The target is a DUF2442 domain-containing protein from Sphingomonadaceae, and the binder is an antibody Fv, with each chain numbered straight through from its first residue.

Target sequence: MIVPLDHTICDVRFERRSLCVELGDGRLLCAPLEWFPILNAAKAGQLDGFEIAGDGLSISWPDLGETVSSDFLLARRTGSEKML

Starting design: VH: DVQLVESGGGLVQPGGSRKLSCSASGFTFSRYRMHWVRQAPEKGLEWVAYIARGSLPIYYADTVKGRFTISRDDPKNTLFLQMTSLRSEDTAMYYCVREPEASGRDGQIFWGQGTTLTVSS VL: DIVMTQATSSVPVTPGESVSISCRSSKSPVFDDGDSQLYWFLQRPGQSPQLLIYRASNRASGVPDRFSGSGSGTAFTLTISRLEAEDVGVYYCMQMTWRSLTFGAGTKLELK

Modelled complex:
Amino acid sequence: MIVPLDHTICDVRFERRSLCVELGDGRLLCAPLEWFPILNAAKAGQLDGFEIAGDGLSISWPDLGETVSSDFLLARRTGSEKML
Amino acid sequence: DVQLVESGGGLVQPGGSRKLSCSASGFTFSRYRMHWVRQAPEKGLEWVAYIARGSLPIYYADTVKGRFTISRDDPKNTLFLQMTSLRSEDTAMYYCVREPEASGRDGQIFWGQGTTLTVSS
Amino acid sequence: DIVMTQATSSVPVTPGESVSISCRSSKSPVFDDGDSQLYWFLQRPGQSPQLLIYRASNRASGVPDRFSGSGSGTAFTLTISRLEAEDVGVYYCMQMTWRSLTFGAGTKLELK
Repeated sequence: MIVPLDHTICDVRFERRSLCVELGDGRLLCAPLEWFPILNAAKAGQLDGFEIAGDGLSISWPDLGETVSSDFLLARRTGSEKML
Repeated sequence: DVQLVESGGGLVQPGGSRKLSCSASGFTFSRYRMHWVRQAPEKGLEWVAYIARGSLPIYYADTVKGRFTISRDDPKNTLFLQMTSLRSEDTAMYYCVREPEASGRDGQIFWGQGTTLTVSS
Repeated sequence: DIVMTQATSSVPVTPGESVSISCRSSKSPVFDDGDSQLYWFLQRPGQSPQLLIYRASNRASGVPDRFSGSGSGTAFTLTISRLEAEDVGVYYCMQMTWRSLTFGAGTKLELK
């Protein structure tokens, strides 16, 4: 069975100073927080204040003024891509 | 104080429907991933359903797919499990379970006291 | 799907002794290559499960230091030193990765 490409963000976790997301097609993408200076400087409680957009294609931190899209993560991934 | 209080169980006939509720207090409910986990009498723990913050994504165990619906009402700090087409094997204590936040730094997982569903004719 | 196996279903115990409970996973329960997402719970008779250990080796708040968790990869151990009578019940290991929770079948500690 072929799994269709689906760039929607299903889940967000933080691991080893990286932003890690699960996409709707089952891919896991992790990017170092170092790439996002505002997130890198934030405390854990501030990082937990994210919202996934209604279309599922971006994550925003309203209190920090930061937004990260799934397409940005896919275009700049460091090789931390896995199938779940 | 963190509290999770389940309700809505009781006796239901096979093929029937029931909606369970879990009332949350003592924390910012909307920030937490939530689960339902059940335990049949004298049996182990079985994961049932998951709902992320913001209500999507949602995942179900294969044993309940198509019959159960998990949902949340964040303004009312309430988690729900709508159950239909109930079977005798759905008889269990149902627990509401809270995951840690995405940063995971405190690691705490909290369980409610449970509510008993009995599916019997 | 990660299958959690607790090979021993019951262990008779005597207060004061040390006891170890094993848990194995079918693959390493990590989100990425970080900490093992392996949790230990105690369910005393008539009660809901109580968290003892999170991420393989960290004691939850309020849990006595006689409880310790260890292991990595796919093999994990809960050790109870100087066991007390109130430590009897069923011990479950659980993995928590991206899509679901998976539990071991449980290991019951019973007074001998």

Every structure and every binding call below comes out of computation; none of it has been measured in a laboratory.

The starting design is the first baseline. The first mutant carries two mutations, VH S103Y and VL F31W. In the baseline, VH S103 sits in CDR-H3 against the target's A44 and hydrogen-bonds to the target's D48 through both its backbone and its side chain. VL F31, in CDR-L1, lies against the target's R13. The modeled complex suggests that VH S103Y + VL F31W, versus the baseline, greatly loosens binding to the target. Neither new aromatic residue gets a settled placement. The extra bulk may be hard to fit, but the pair doesn't show which mutation does the harm. The baseline stays.

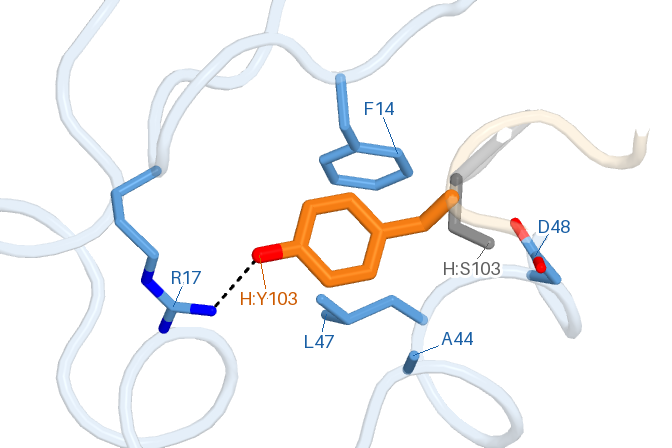
VH S103Y in close-up, with the old side chain gray, the new one orange and target residues F14, R17, A44, L47 and D48 blue. Dashes in these pictures mark polar contacts in a single prediction; the description keeps to bonds found in a majority of the models.

Next comes VH R31K, alone. R31 is in CDR-H1, and its side chain hydrogen-bonds to the backbone of the target's G45. Lysine keeps the positive charge. My guess is that VH R31K weakens binding, by a clear margin in the prediction. The model finds no reliable position for the lysine. Arginine can form more hydrogen bonds than lysine, so charge alone is probably not enough here. The baseline is unchanged.

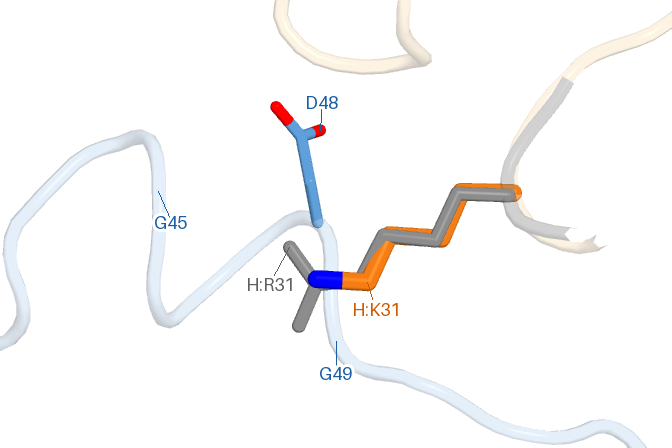
VH R31K in close-up, with target residues G45, D48 and G49.

VH E99R reverses a charge in CDR-H3, where E99 forms a salt bridge with the target's R13. Entry for the VH E99R variant of this binder. Predicted verdict: severely impaired binder. No dependable pose emerges for R99. The likely reason is simple: an attraction between opposite charges becomes a repulsion between two arginines. The mutation is dropped.

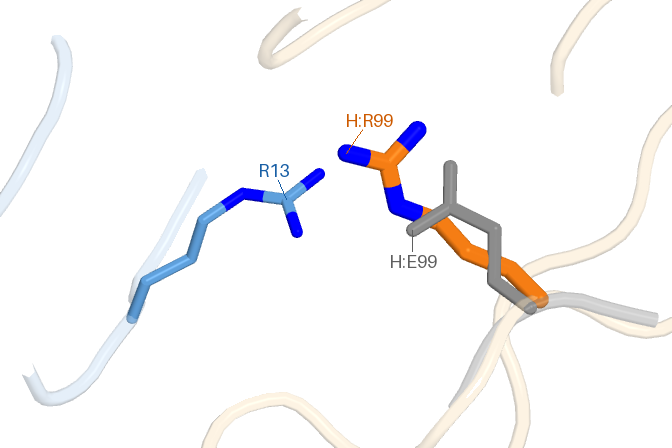
VH E99R laid onto the earlier design's pose, with target residue R13.

The next mutant pairs VH E101P with VL G34R. E101, in CDR-H3, rests against the target's D48, an acid beside an acid. G34, in CDR-L1, has only slight contact with the target's E15 and R16. The modeled complex suggests that VH E101P + VL G34R, versus the baseline, tightens binding to the target. P101 now makes little contact with D48, while R34 lies along E15 and R16 and hydrogen-bonds to the target's S18. A salt bridge from VL D32 to the target's K82 disappears. Relief of the acid-acid clash and the new arginine contacts could both help, but the two mutations are never separated, so they share the credit. Both are carried forward in a new baseline.

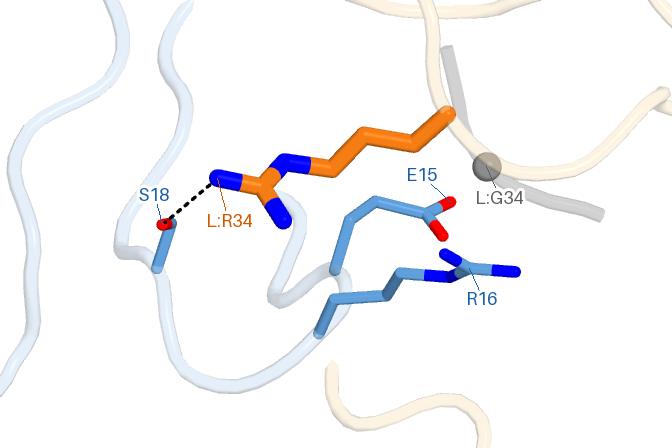
VL G34R in close-up, with target residues E15, R16 and S18.

On this baseline, VH R53E is combined with VL M96F. R53, in CDR-H2, lies against the target's F50, and its side chain hydrogen-bonds to the backbone of D48 and F50. M96, in CDR-L3, only grazes the target's R13. My guess is that VH R53E + VL M96F weakens binding, and the predicted loss is large. Neither new side chain is placed with any certainty. Putting a negative charge near D48 is a plausible cause, though M96F may contribute. The baseline holds.

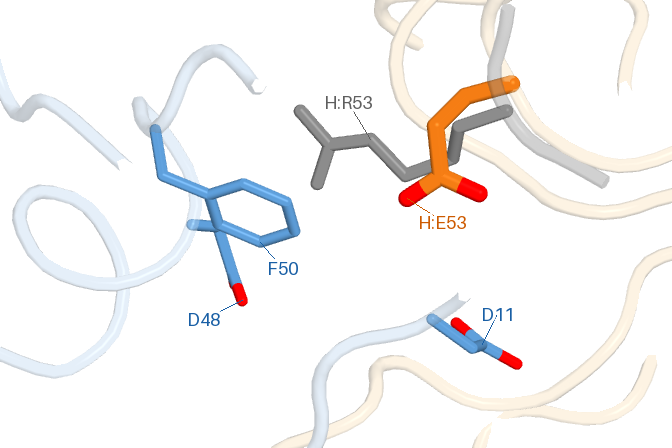
VH R53E laid onto the earlier design's pose, with target residues D11, D48 and F50.

VH E99I + VL F31I changes two residues at once. E99 still holds its salt bridge with the target's R13, and F31 now rests against the target's E15, C20, L28 and C30. Entry for the VH E99I + VL F31I variant of this binder. Predicted verdict: severely impaired binder. Neither isoleucine has a trustworthy pose. Isoleucine has no charge to offer R13, which may account for part of the loss, but the share due to F31I is unknown. Neither mutation is kept.

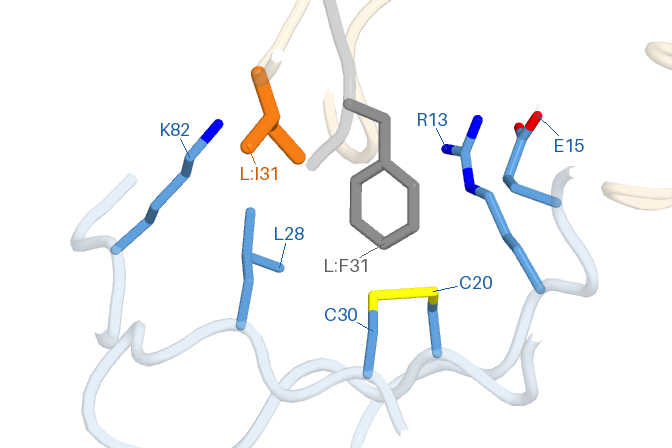
VL F31I laid onto the earlier design's pose, with target residues R13, E15, C20, L28, C30 and K82.

VL D33E makes an acid one carbon longer. D33, in CDR-L1, forms a salt bridge with the target's K82. The modeled complex suggests that VL D33E, versus the baseline, does not noticeably change binding to the target. E33 has no lasting contact with the target, and neighboring VL D32 loses its contact with the target's C30. The K82 salt bridge therefore seems to add little to the predicted binding. With no gain, the mutation is not adopted.

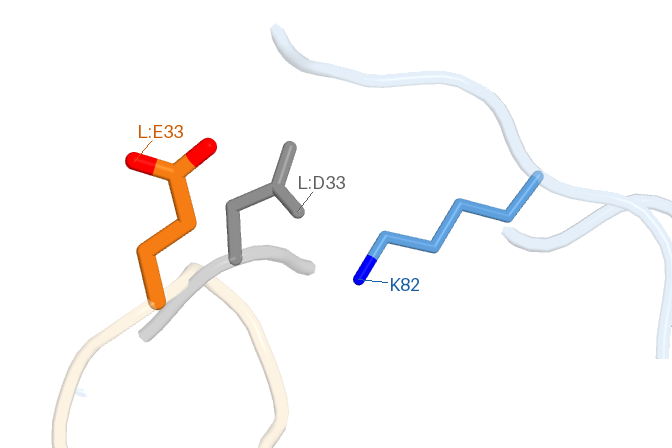
VL D33E in close-up, with target residue K82.

VH R53V returns to CDR-H2, this time alone. R53 has the same role as before: contact with the target's F50 and side-chain hydrogen bonds to the backbone of D48 and F50. My guess is that VH R53V weakens binding, a plain loss in the prediction. V53 keeps no steady contact with the target. Several VL contacts shift too, but the simplest inference is that valine cannot make the arginine's hydrogen bonds. R53 remains in the baseline.

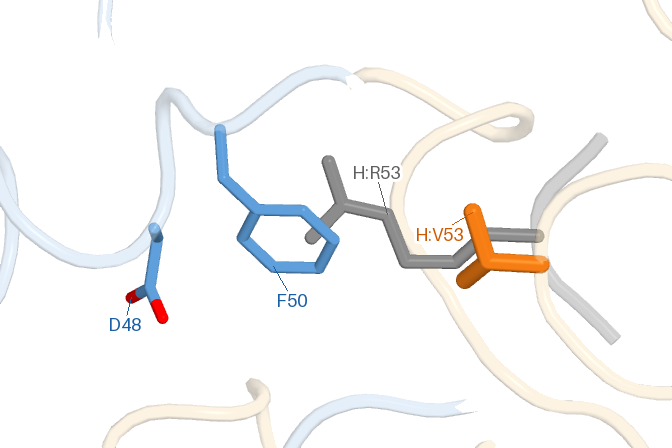
VH R53V in close-up, with target residues D48 and F50.

VH R33V sits in CDR-H1. R33 lies against the target's D11 and R13, with a salt bridge to D11 and a like charge near R13. Entry for the VH R33V variant of this binder. Predicted verdict: severely impaired binder. The valine has no well-defined pose. Valine carries no charge to pair with D11, a likely reason for the loss, even though it also removes the friction with R13. The baseline keeps R33.

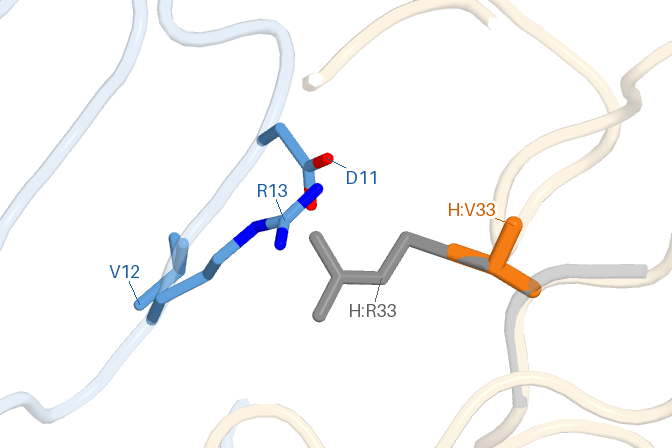
VH R33V laid onto the earlier design's pose, with target residues D11, V12 and R13.

VH R31Q + VL R99F removes an arginine from each chain. R31 now rests against the target's D48, and R99, in CDR-L3, against the target's L84. The modeled complex suggests that VH R31Q + VL R99F, versus the baseline, greatly loosens binding to the target. Neither replacement is confidently placed. Losing two positive charges near an acidic stretch of the target may be costly, but the pair cannot say which loss matters more. Both arginines stay.

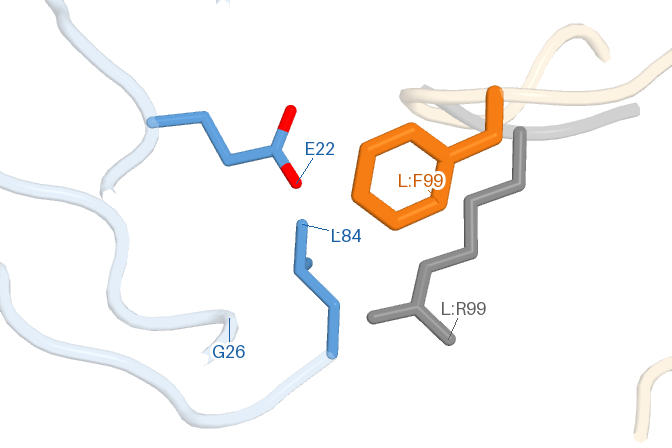
VL R99F in close-up, with target residues E22, G26 and L84.

VH S103L tests CDR-H3 on its own. S103 touches the target's A44 and hydrogen-bonds to D48 through backbone and side chain. My guess is that VH S103L weakens binding, with a large predicted drop. L103 does find greasy contacts, with the target's F14 and L47, but both D48 hydrogen bonds go. Nearby, VH A102 loses its backbone pairing with F14 and VH R105 its contact with A44. Leucine's bulk probably disturbs a loop that suits a small residue. S103 stays.

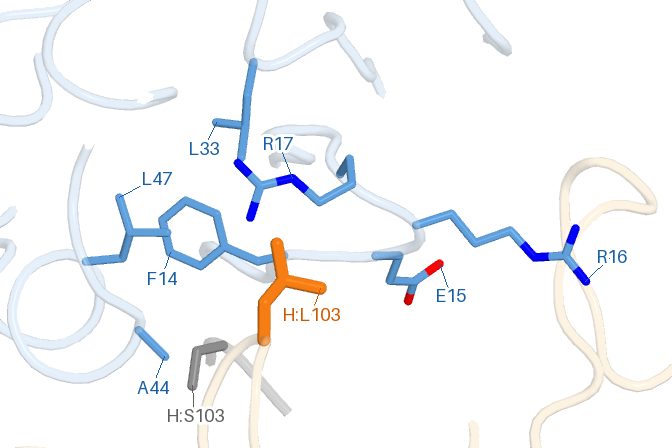
VH S103L in close-up, with target residues F14, E15, R16, R17, L33, A44 and L47.

VL Q37N + VL W98K changes two light-chain positions. Q37, in CDR-L1, hydrogen-bonds to the target's E15. W98, in CDR-L3, spreads over the target's D11, R13, C20, V21, E22, L28 and L84. Entry for the VL Q37N + VL W98K variant of this binder. Predicted verdict: equivalent binder. N37 has no steady contact, and K98 touches only E22. So much lost contact would suggest a penalty, and the contacts don't explain why none is predicted. The baseline is kept.

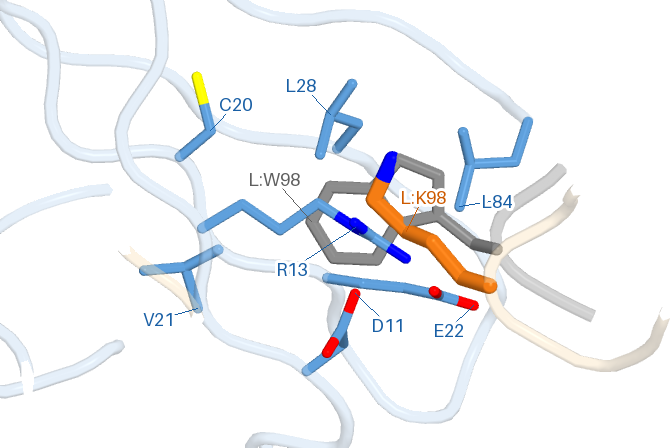
VL W98K in close-up, with target residues D11, R13, C20, V21, E22, L28 and L84.

VH R33Y offers CDR-H1 a residue that can still hydrogen-bond. R33 has its salt bridge to the target's D11 and its contact with R13. The modeled complex suggests that VH R33Y, versus the baseline, greatly loosens binding to the target. Y33 does hydrogen-bond to D11 and to the backbone of V12, while VH Y50 loses its own hydrogen bond to D11. As with valine, the missing positive charge is the likely cause. R33 stays in the baseline.

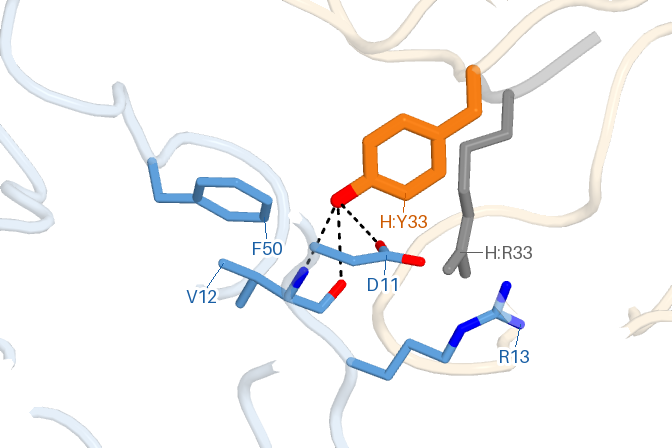
VH R33Y in close-up, with target residues D11, V12, R13 and F50.

VH R53M puts a long, flexible, uncharged side chain in CDR-H2, in place of the arginine that touches the target's F50 and hydrogen-bonds to the backbone of D48 and F50. My guess is that VH R53M weakens binding, again by a plain predicted margin. M53 rests against V12 and F50, so nonpolar contact survives, but the hydrogen bonds do not. That fits the valine result: contact alone seems a poor substitute. The baseline doesn't change.

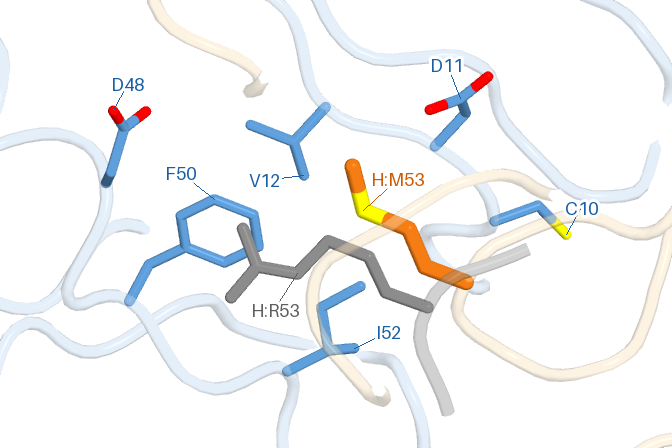
VH R53M in close-up, with target residues C10, D11, V12, D48, F50 and I52.

VH A102G + VL W98F trims both chains. A102, in CDR-H3, pairs backbone to backbone with the target's F14, touches F14 and F50, and makes a backbone hydrogen bond to D48. W98 covers the same broad patch as before. Entry for the VH A102G + VL W98F variant of this binder. Predicted verdict: severely impaired binder. Neither position is modeled with confidence. Glycine may loosen the loop, but the blame cannot be divided. Both mutations are left out.

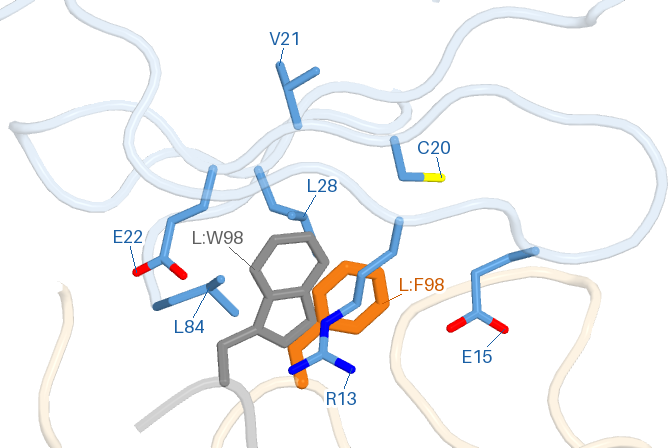
VL W98F in close-up, with target residues R13, E15, C20, V21, E22, L28 and L84.

VL D32S replaces an acid in CDR-L1 with a small, neutral, polar residue. D32 rests against the target's C30. The modeled complex suggests that VL D32S, versus the baseline, tightens binding to the target. S32 hydrogen-bonds to the target's E15, and the backbone of VL D35 gains a hydrogen bond to E15 as well, although VH Y50 loses its bond to D11. Removing a negative charge near E15 probably helps. S32 joins the baseline.

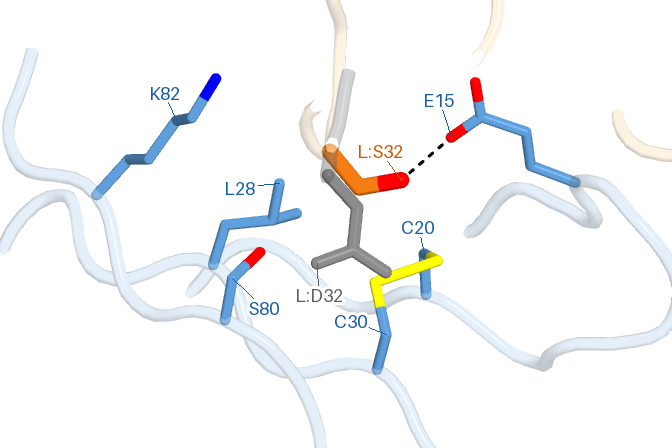
VL D32S in close-up, with target residues E15, C20, L28, C30, S80 and K82.

VH P57R puts a long, charged side chain in CDR-H2, where P57 touches only the target's C10. My guess is that VH P57R strengthens binding, and the predicted gain is large. R57 keeps C10, forms a salt bridge with the target's E22, and hydrogen-bonds to the backbone of L23 and G24. VH Y50 regains D11, while VH R33 loses its salt bridge there. The new charge pairing with E22 is the likeliest reason. R57 is carried forward.

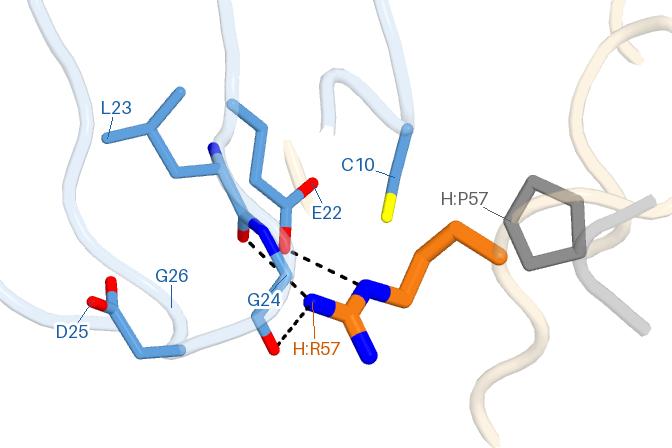
VH P57R in close-up, with target residues C10, E22, L23, G24, D25 and G26.

The best design overall carries VH P57R + VH E101P + VL G34R + VL D32S and is predicted to bind far better than the start.

Final design: VH: DVQLVESGGGLVQPGGSRKLSCSASGFTFSRYRMHWVRQAPEKGLEWVAYIARGSLRIYYADTVKGRFTISRDDPKNTLFLQMTSLRSEDTAMYYCVREPPASGRDGQIFWGQGTTLTVSS VL: DIVMTQATSSVPVTPGESVSISCRSSKSPVFSDRDSQLYWFLQRPGQSPQLLIYRASNRASGVPDRFSGSGSGTAFTLTISRLEAEDVGVYYCMQMTWRSLTFGAGTKLELK

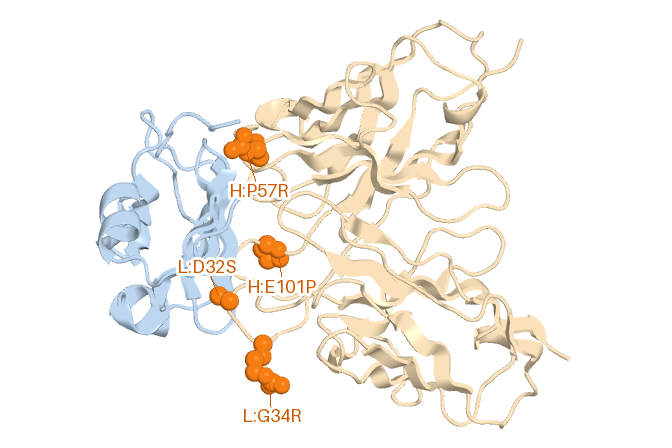
The whole final complex, with the target pale blue, the binder pale orange and the side chains that differ from the start shown as orange spheres.

What the predictions favor for this target is a heavy chain rich in well-placed arginines. R57 reaches E22 and the neighboring backbone, and is the clearest single gain. R53 should keep its hydrogen bonds to the backbone of D48 and F50; valine and methionine both fall short, and glutamate does badly in a pair. R31 is preferred to lysine, and R33 to valine or tyrosine, even though R33's salt bridge with D11 is absent from the final model, where it bonds to the backbone of V12 instead. E99 should stay acidic to face R13. S103 should stay small and polar beside A44 and D48.

On the light chain, a small neutral polar residue suits position 32, near E15. R34 and VH P101 are favored only as a pair. VL W98 covers a wide patch, yet its importance is unsettled, since lysine was tolerated and phenylalanine failed, each alongside another mutation. VL F31, VL R99 and VH A102 are also best left alone until tested singly. The things to avoid are a positive charge facing R13 from position 99, extra bulk at 103, and greasy replacements for the arginines that hold the target's backbone.